The starting design was a 78-residue helical minibinder, modelled against the RRM domain of human methenyltetrahydrofolate synthase domain-containing protein. All the structures and changes in binding described here were computed, not measured.

Target sequence: ADVYVGNLPGDARVSDLKRALRELGSVPLRLTWQGPRRRAFLHYPDSAAAQQAVSCLQGLRLGTDTLRVALARQ

Starting design: GKSLEEILEEFLKKLEKEGKSLESFRKIYKNFLNELDAIGDPNMFHYIKRFHSFMLKKNKKIALEVMKAEGGGPEDLN

In silico complex, binder last:
């Protein structure tokens, strides 16, 4: 199950997102980083873990921007 | 507007026909991602993964290099 993370700051580093995920207890199996396009994708073992990640990350701010977090379906 | 499936099909055909070098893989992948940016649908990741699978099957070494260069390769979580 996959999670979309958008509206990343233009200067965000993948380490910033990794740290936030570890602190929130929502470490994915895989992370696909597209920082120049201000987004990342997180892969979780099941829907429950993905939904938890959406809940934990929803509304989180990195810098001055609020992350946009949604399930990536299909 | 084009659907995500239509975009994927178009760019897979381009990769099959024209994808012979690092430069051509990189250009085709970049343009594919640009088309996805225009739509902005979070579900695009399913289509990015399908495109990655096709690139890896066609040429694993080039595919991995392109994915790192264009920002789409796997990240080490440790």
């Amino acid at each position: 199950a996959d999670v979309y993370v958008g509206n990343l700051p233009g200067d965000a580093r993948v380490s910033d997102l990794k740290r936030a995920l570890r602190e929130l207890g929502s470490v994915p199996l895989r992370l696909t980083w597209q920082g120049p396009r201000r987004r990342a994708f997180l892969h979780y073992p099941d829907s429950a873990a993905a939904q938890q990640a959406v809940s934990c990350l929803q509304g989180l701010r990195l810098g001055t921007d609020t992350l946009r977090v949604a399930l990536a379906r299909q | 507007g084009k659907s995500l499936e239509e975009i994927l099909e178009e760019f897979l055909k381009k990769l099959e026909k024209e994808g012979k070098s690092l430069e051509s893989f990189r250009k085709i992948y970049k343009n594919f991602l640009n088309e996805l940016d225009a739509i902005g649908d979070p579900n695009m990741f399913h289509y990015i993964k399908r495109f990655h699978s096709f690139m890896l099957k066609k040429n694993k070494k080039i595919a991995l290099e392109v994915m790192k260069a264009e920002g789409g390769g796997p990240e080490d979580l440790n």

The binder's second helix gathered Leu33, Asn34 and Asp37 around target Arg37, with Asp37 also pairing with target Arg39. In the following loop, Pro42 rested on target Tyr4 and Ala70, and Asn43 on target Arg73. The third helix laid Met44, Phe45 and Ile48 over Phe41 in the target's sheet, while Lys49 paired with target Asp2. In the binder's tail, Glu75 and Leu77 lay along the strand containing target Leu31.

## Trial 1: Pro74Met

The Pro74Met variant, modelled with the target, was seemingly a weaker binder than the starting design. Pro74, in the tail, had only grazed target Arg30 and Leu31, and the variant could not be placed reliably. Proline's rigid ring may have helped shape the tail.

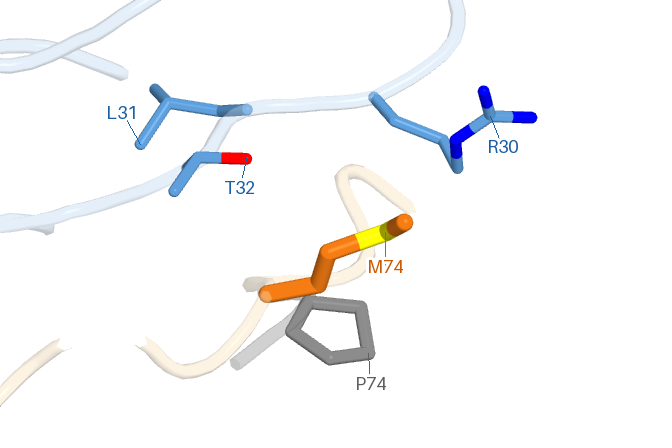
Pro74Met near target Arg30, Leu31 and Thr32, with the old side chain gray, the new one orange and target residues blue. The close-ups each come from a single predicted structure, whose polar contacts are dashed; the text follows the consensus of the predictions, so the two can differ.

## Trial 2: Gly40Asp

With Gly40Asp, the binder was predicted to hold the target more tightly. The loop glycine had made no lasting contact, whereas aspartate hydrogen-bonded to target Tyr4 and formed a salt bridge with target Arg68. A hydroxyl beside a positive charge suits a carboxylate well. The replacement was carried forward.

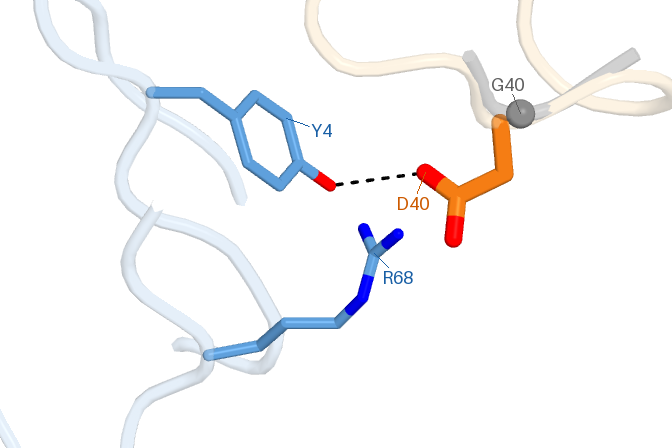
Gly40Asp with target Tyr4 and Arg68.

## Trial 3: Leu33Val and Leu77Pro

Where Leu33Val and Leu77Pro were made, predicted affinity fell far below that of the best design so far. Leu33 had leaned on target Arg37, and Leu77 on target Pro28 through Leu31; the variant's position was uncertain. Valine has less reach and proline restricts the backbone, so either could have been responsible.

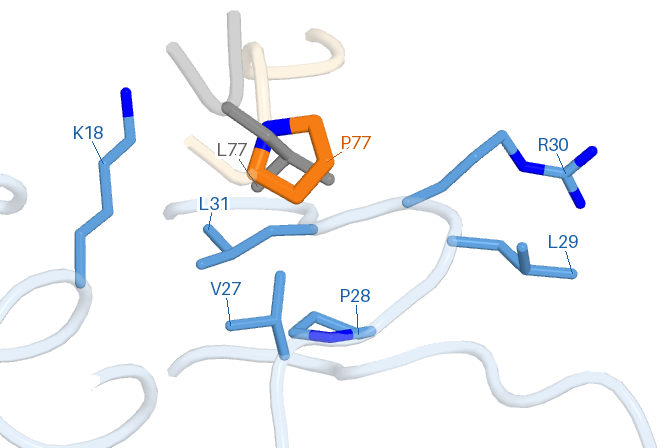
Leu77Pro with target Lys18 and Val27 through Leu31.

## Trial 4: Lys30Glu and Asn34Asp

Introduced together, Lys30Glu and Asn34Asp were a setback for predicted binding. At target Arg37, binder position 30 went from a faint contact to a backbone hydrogen bond, and position 34 from a hydrogen bond to a salt bridge. Binder Leu77 also reached target Lys18. However, binder His46 and Gly72 lost hydrogen bonds to target Gln74 and Trp33, respectively, perhaps outweighing those gains.

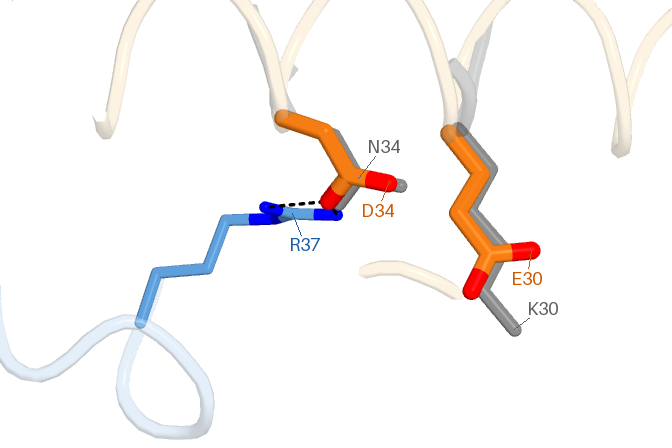
Lys30Glu and Asn34Asp with target Arg37.

## Trial 5: Asn34Ser and Leu77Arg

Asn34Ser with Leu77Arg was computed to be strongly unfavorable. Asn34 had hydrogen-bonded to target Arg37, and Leu77 had nestled against target Pro28 through Leu31. No dependable arrangement emerged for the variant. Serine may have been too short, or arginine too polar for leucine's site.

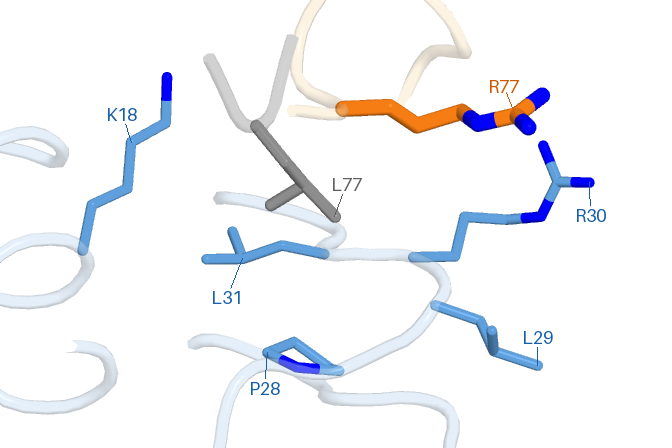
Leu77Arg, superimposed on the earlier pose, with target Lys18 and Pro28 through Leu31.

## Trial 6: Phe45Tyr and His46Lys

The variant carrying Phe45Tyr and His46Lys appeared in the model to be a stronger binder. Tyr45 kept phenylalanine's contacts with target Thr32 and Phe41 but exchanged target Asp2 for His43. Lys46 only brushed target Gln74, to which histidine had hydrogen-bonded, and binder Lys49 lost its salt bridge with target Asp2. A better-seated aromatic ring could explain the gain, although neither replacement was made alone. Both were kept.

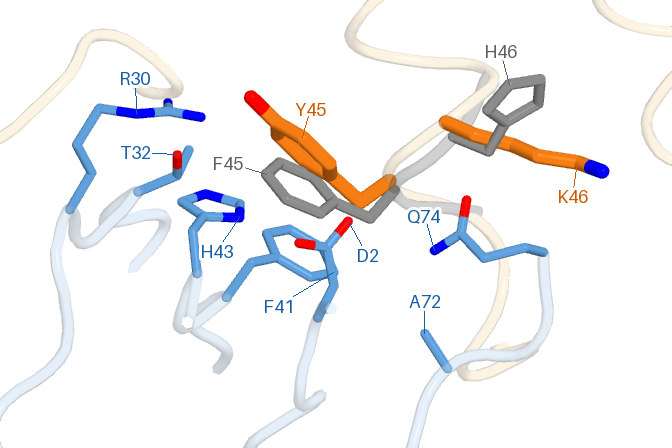
Phe45Tyr and His46Lys with target Asp2, Thr32, Phe41, His43 and Gln74.

## Trial 7: Asp40Gly

With Asp40Gly, the binder was predicted to hold the target far more loosely than the best design so far. Returning to glycine removed the hydrogen bond to target Tyr4 and the salt bridge with target Arg68, reinforcing the case for a carboxylate here.

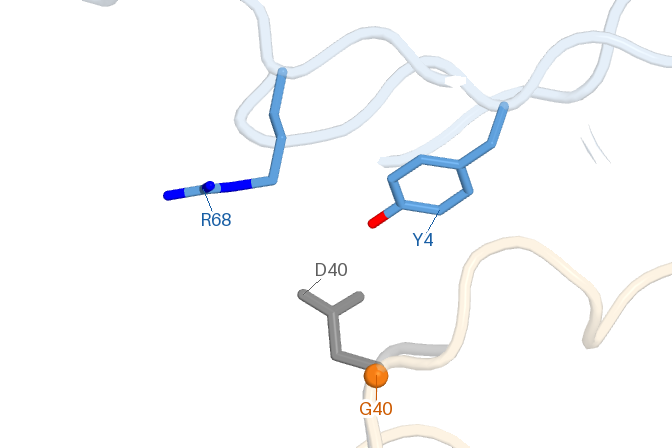
Asp40Gly with target Tyr4 and Arg68.

## Trial 8: Asp37Tyr

Where Asp37Tyr was made, computed affinity dropped steeply. Binder Asp37 had formed salt bridges with target Arg37 and Arg39, and the variant had no trustworthy placement. A bulky, neutral ring presumably could not stand in for the negative charge.

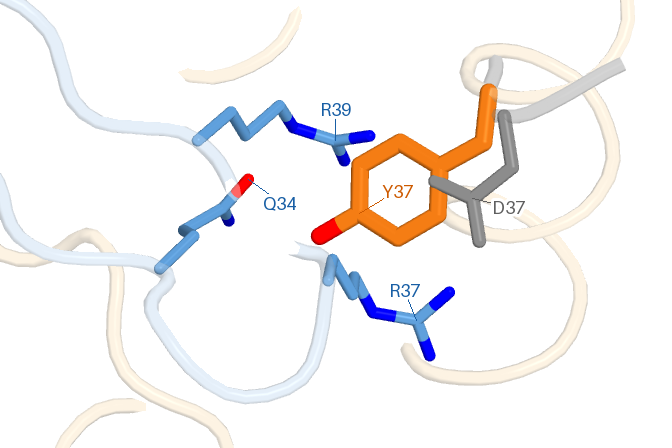
Asp37Tyr, superimposed on the earlier pose, with target Gln34, Arg37 and Arg39.

## Trial 9: Tyr45Leu

Introduced into the third helix, Tyr45Leu was a major setback for predicted binding. Leucine still touched target Phe41 but no longer Thr32 or His43, and binder Ile48 lost contact with target Phe41. Hydrophobicity alone seemed insufficient without the breadth of a ring to cover the sheet.

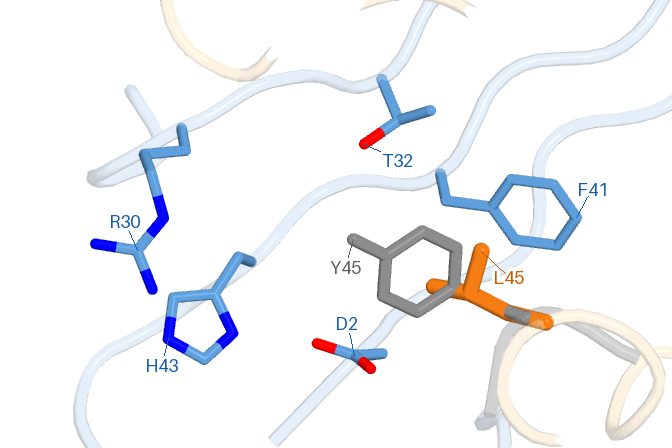
Tyr45Leu with target Thr32, Phe41 and His43.

## Trial 10: Tyr45His and Asp76Trp

Tyr45His with Asp76Trp was predicted to be highly unfavorable. The smaller histidine ring kept target Thr32 and Phe41 but lost target His43. In the tail, a backbone hydrogen bond between Asp76 and target Lys18 gave way to tryptophan's glancing contact with target Arg30 and Leu31. Either loss could have mattered.

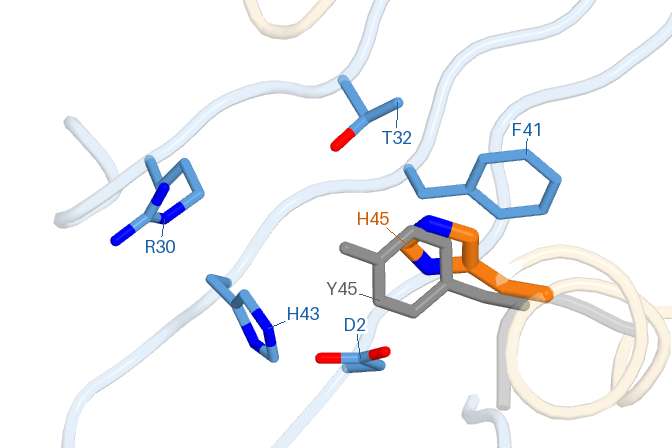
Tyr45His with target Thr32, Phe41 and His43.

## Trial 11: Lys46Thr

The Lys46Thr variant, as modelled, seemed a weaker binder. Lysine had scarcely reached target Gln74, whereas threonine hydrogen-bonded to the backbone of target Arg73, and binder Lys49 regained its salt bridge with target Asp2. Binder Tyr45 gained contact with target Asp2 and a hydrogen bond to target Thr32, but left target His43. That shift may have cost more than the new bonds supplied.

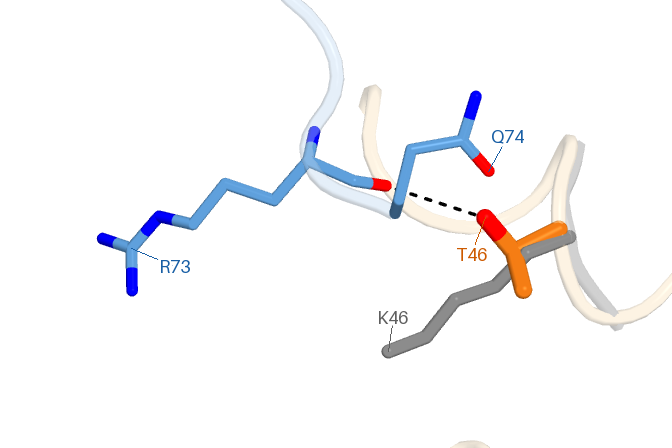
Lys46Thr with target Arg73 and Gln74.

## Trial 12: Glu70Gln

With Glu70Gln, in the fourth helix, the binder was expected to grip more loosely. Glutamine hydrogen-bonded to target Arg37, which glutamate had hardly touched, so the contacts did not explain the decline. A longer-range attraction between opposite charges may have been lost.

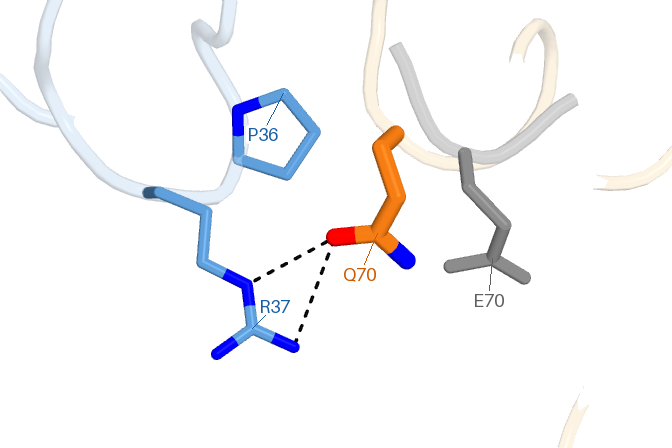
Glu70Gln with target Pro36 and Arg37.

## Trial 13: Tyr45Glu and Asn78Ala

Where Tyr45Glu and Asn78Ala were made, predicted affinity fell sharply. Tyr45 had covered target Thr32, Phe41 and His43, while the binder's terminal Asn78 had no regular partner. Losing the ring was the likelier cause, but the replacements were not separated and the variant's pose was unresolved.

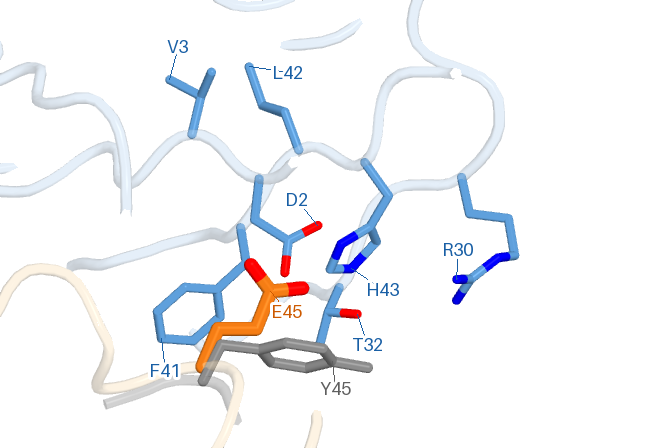
Tyr45Glu, superimposed on the earlier pose, with target Asp2, Thr32, Phe41 and His43.

## Trial 14: Asn34Gln and Glu75Asp

Introduced together, Asn34Gln and Glu75Asp set computed binding back severely. The longer Gln34 lost the hydrogen bond to target Arg37. The shorter Asp75 formed a salt bridge with target Lys18, but gave up glutamate's packing against target Val14, Leu31 and Trp33 and its backbone pairing with Leu31. Both replacements preserved the functional group, suggesting that length mattered at one or both positions.

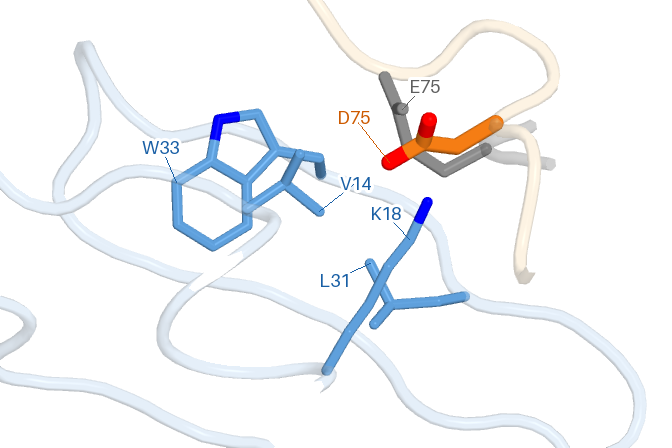
Glu75Asp with target Val14, Lys18, Leu31 and Trp33.

## Trial 15: Gly73Leu

The Gly73Leu variant, modelled in the complex, was seemingly a stronger binder. Glycine had skimmed target Leu31, Thr32 and Trp33, and leucine itself made no persistent contact. Nearby, however, binder Gly71 gained a backbone hydrogen bond to target Gln34, while binder Pro74 and Leu77 settled against target Arg30 and Val27, respectively. Replacing flexible glycine may have favored a better-fitting tail conformation. Leu73 was carried forward.

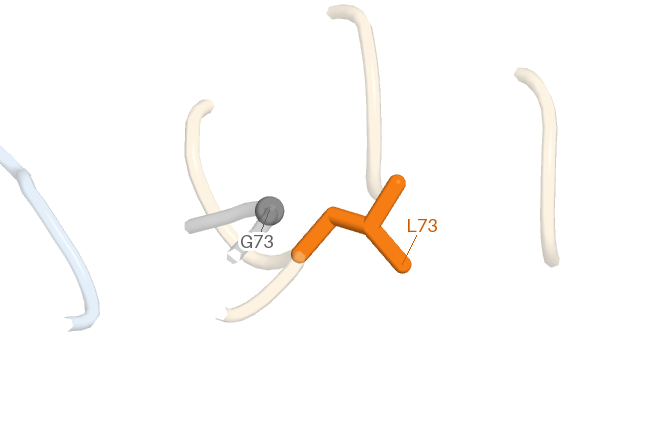
Gly73Leu, with no target residue near enough to draw.

## Trial 16: Lys30Gln

With Lys30Gln, the design was predicted to bind much like the best design so far. Both side chains only grazed target Arg37, so the charge here apparently mattered little. Lys30 was retained.

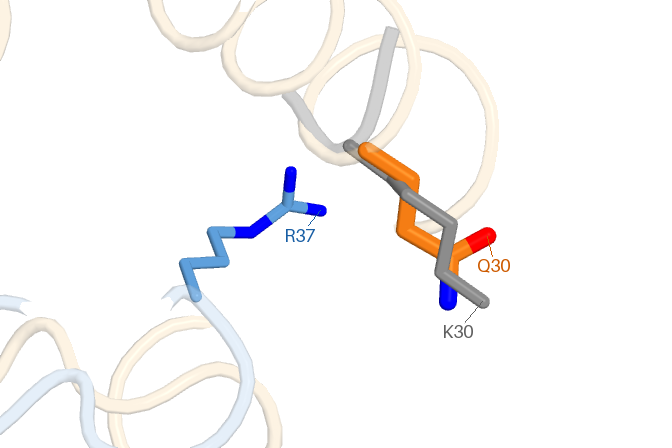
Lys30Gln with target Arg37.

## Trial 17: Lys46His and Asp76Phe

Where Lys46His and Asp76Phe were made, modelled affinity declined. Unlike the loosely placed lysine, histidine lay against target Ala72 through Gln74 and hydrogen-bonded to that backbone. Binder Tyr45 and Lys49 again engaged target Asp2, and Tyr45 traded packing against target Thr32 and His43 for a hydrogen bond to Thr32. Phe76 still touched target Arg30 but lacked the salt bridge Asp76 had by then formed with it. The shifted ring or the missing charge could have been responsible.

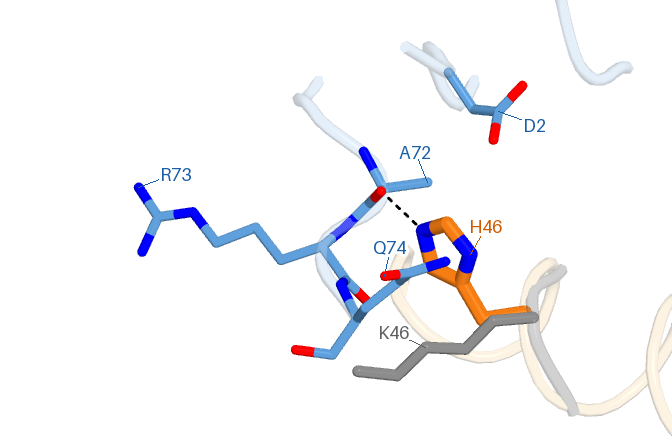
Lys46His with target Asp2, Ala72, Arg73 and Gln74.

## Trial 18: Phe51Leu

Phe51Leu had essentially no effect on predicted binding. Neither side chain at this third-helix position engaged the target consistently, and Phe51 was retained.

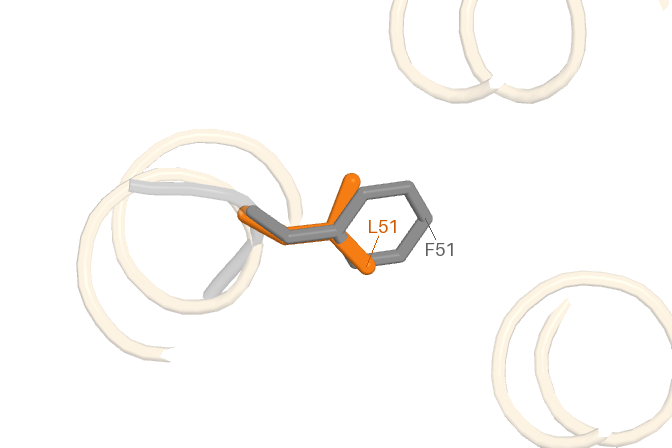
Phe51Leu, with no target residue near enough to draw.

## The final design

The best design overall combined Gly40Asp, Phe45Tyr, His46Lys and Gly73Leu. It was predicted to bind far better than the starting design, and its interface was modelled with confidence.

Final design: GKSLEEILEEFLKKLEKEGKSLESFRKIYKNFLNELDAIDDPNMYKYIKRFHSFMLKKNKKIALEVMKAEGGLPEDLN

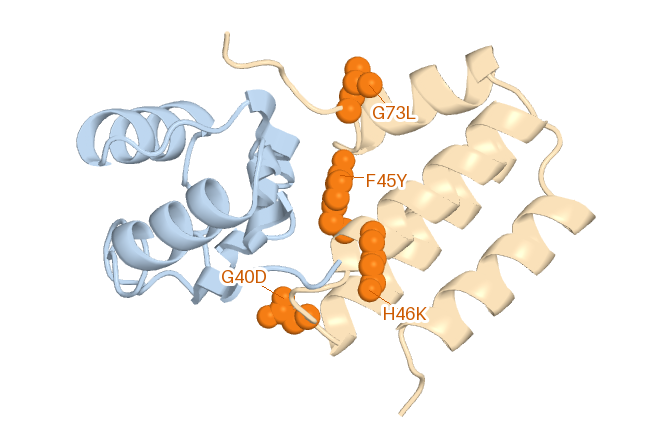
The final complex, with the target pale blue, the binder pale orange and side chains differing from the start as orange spheres.

## What this target wanted from a binder

The predictions favored carboxylates facing the target's arginines: binder Asp37 at target Arg37 and Arg39, binder Asp40 at target Arg68 and Tyr4, and, less certainly, binder Asp76 at target Arg30. Over target Phe41, they favored nonpolar Met44 and Ile48 beside a broad aromatic ring, best of all Tyr45 reaching target His43, with Lys46 as its neighbor. In the binder's tail they preferred Leu73 and Pro74, possibly for their effect on its shape. They also supported keeping binder Leu33 and Asn34 at target Arg37, and Glu75 and Leu77 along the target's strand, although those four were only changed in paired replacements.

The predictions argued against removing the acid at binder positions 37, 40 or 70, and against a smaller or acidic side chain at 45. Added hydrogen bonds and salt bridges often failed to improve computed binding when existing packing was lost alongside them.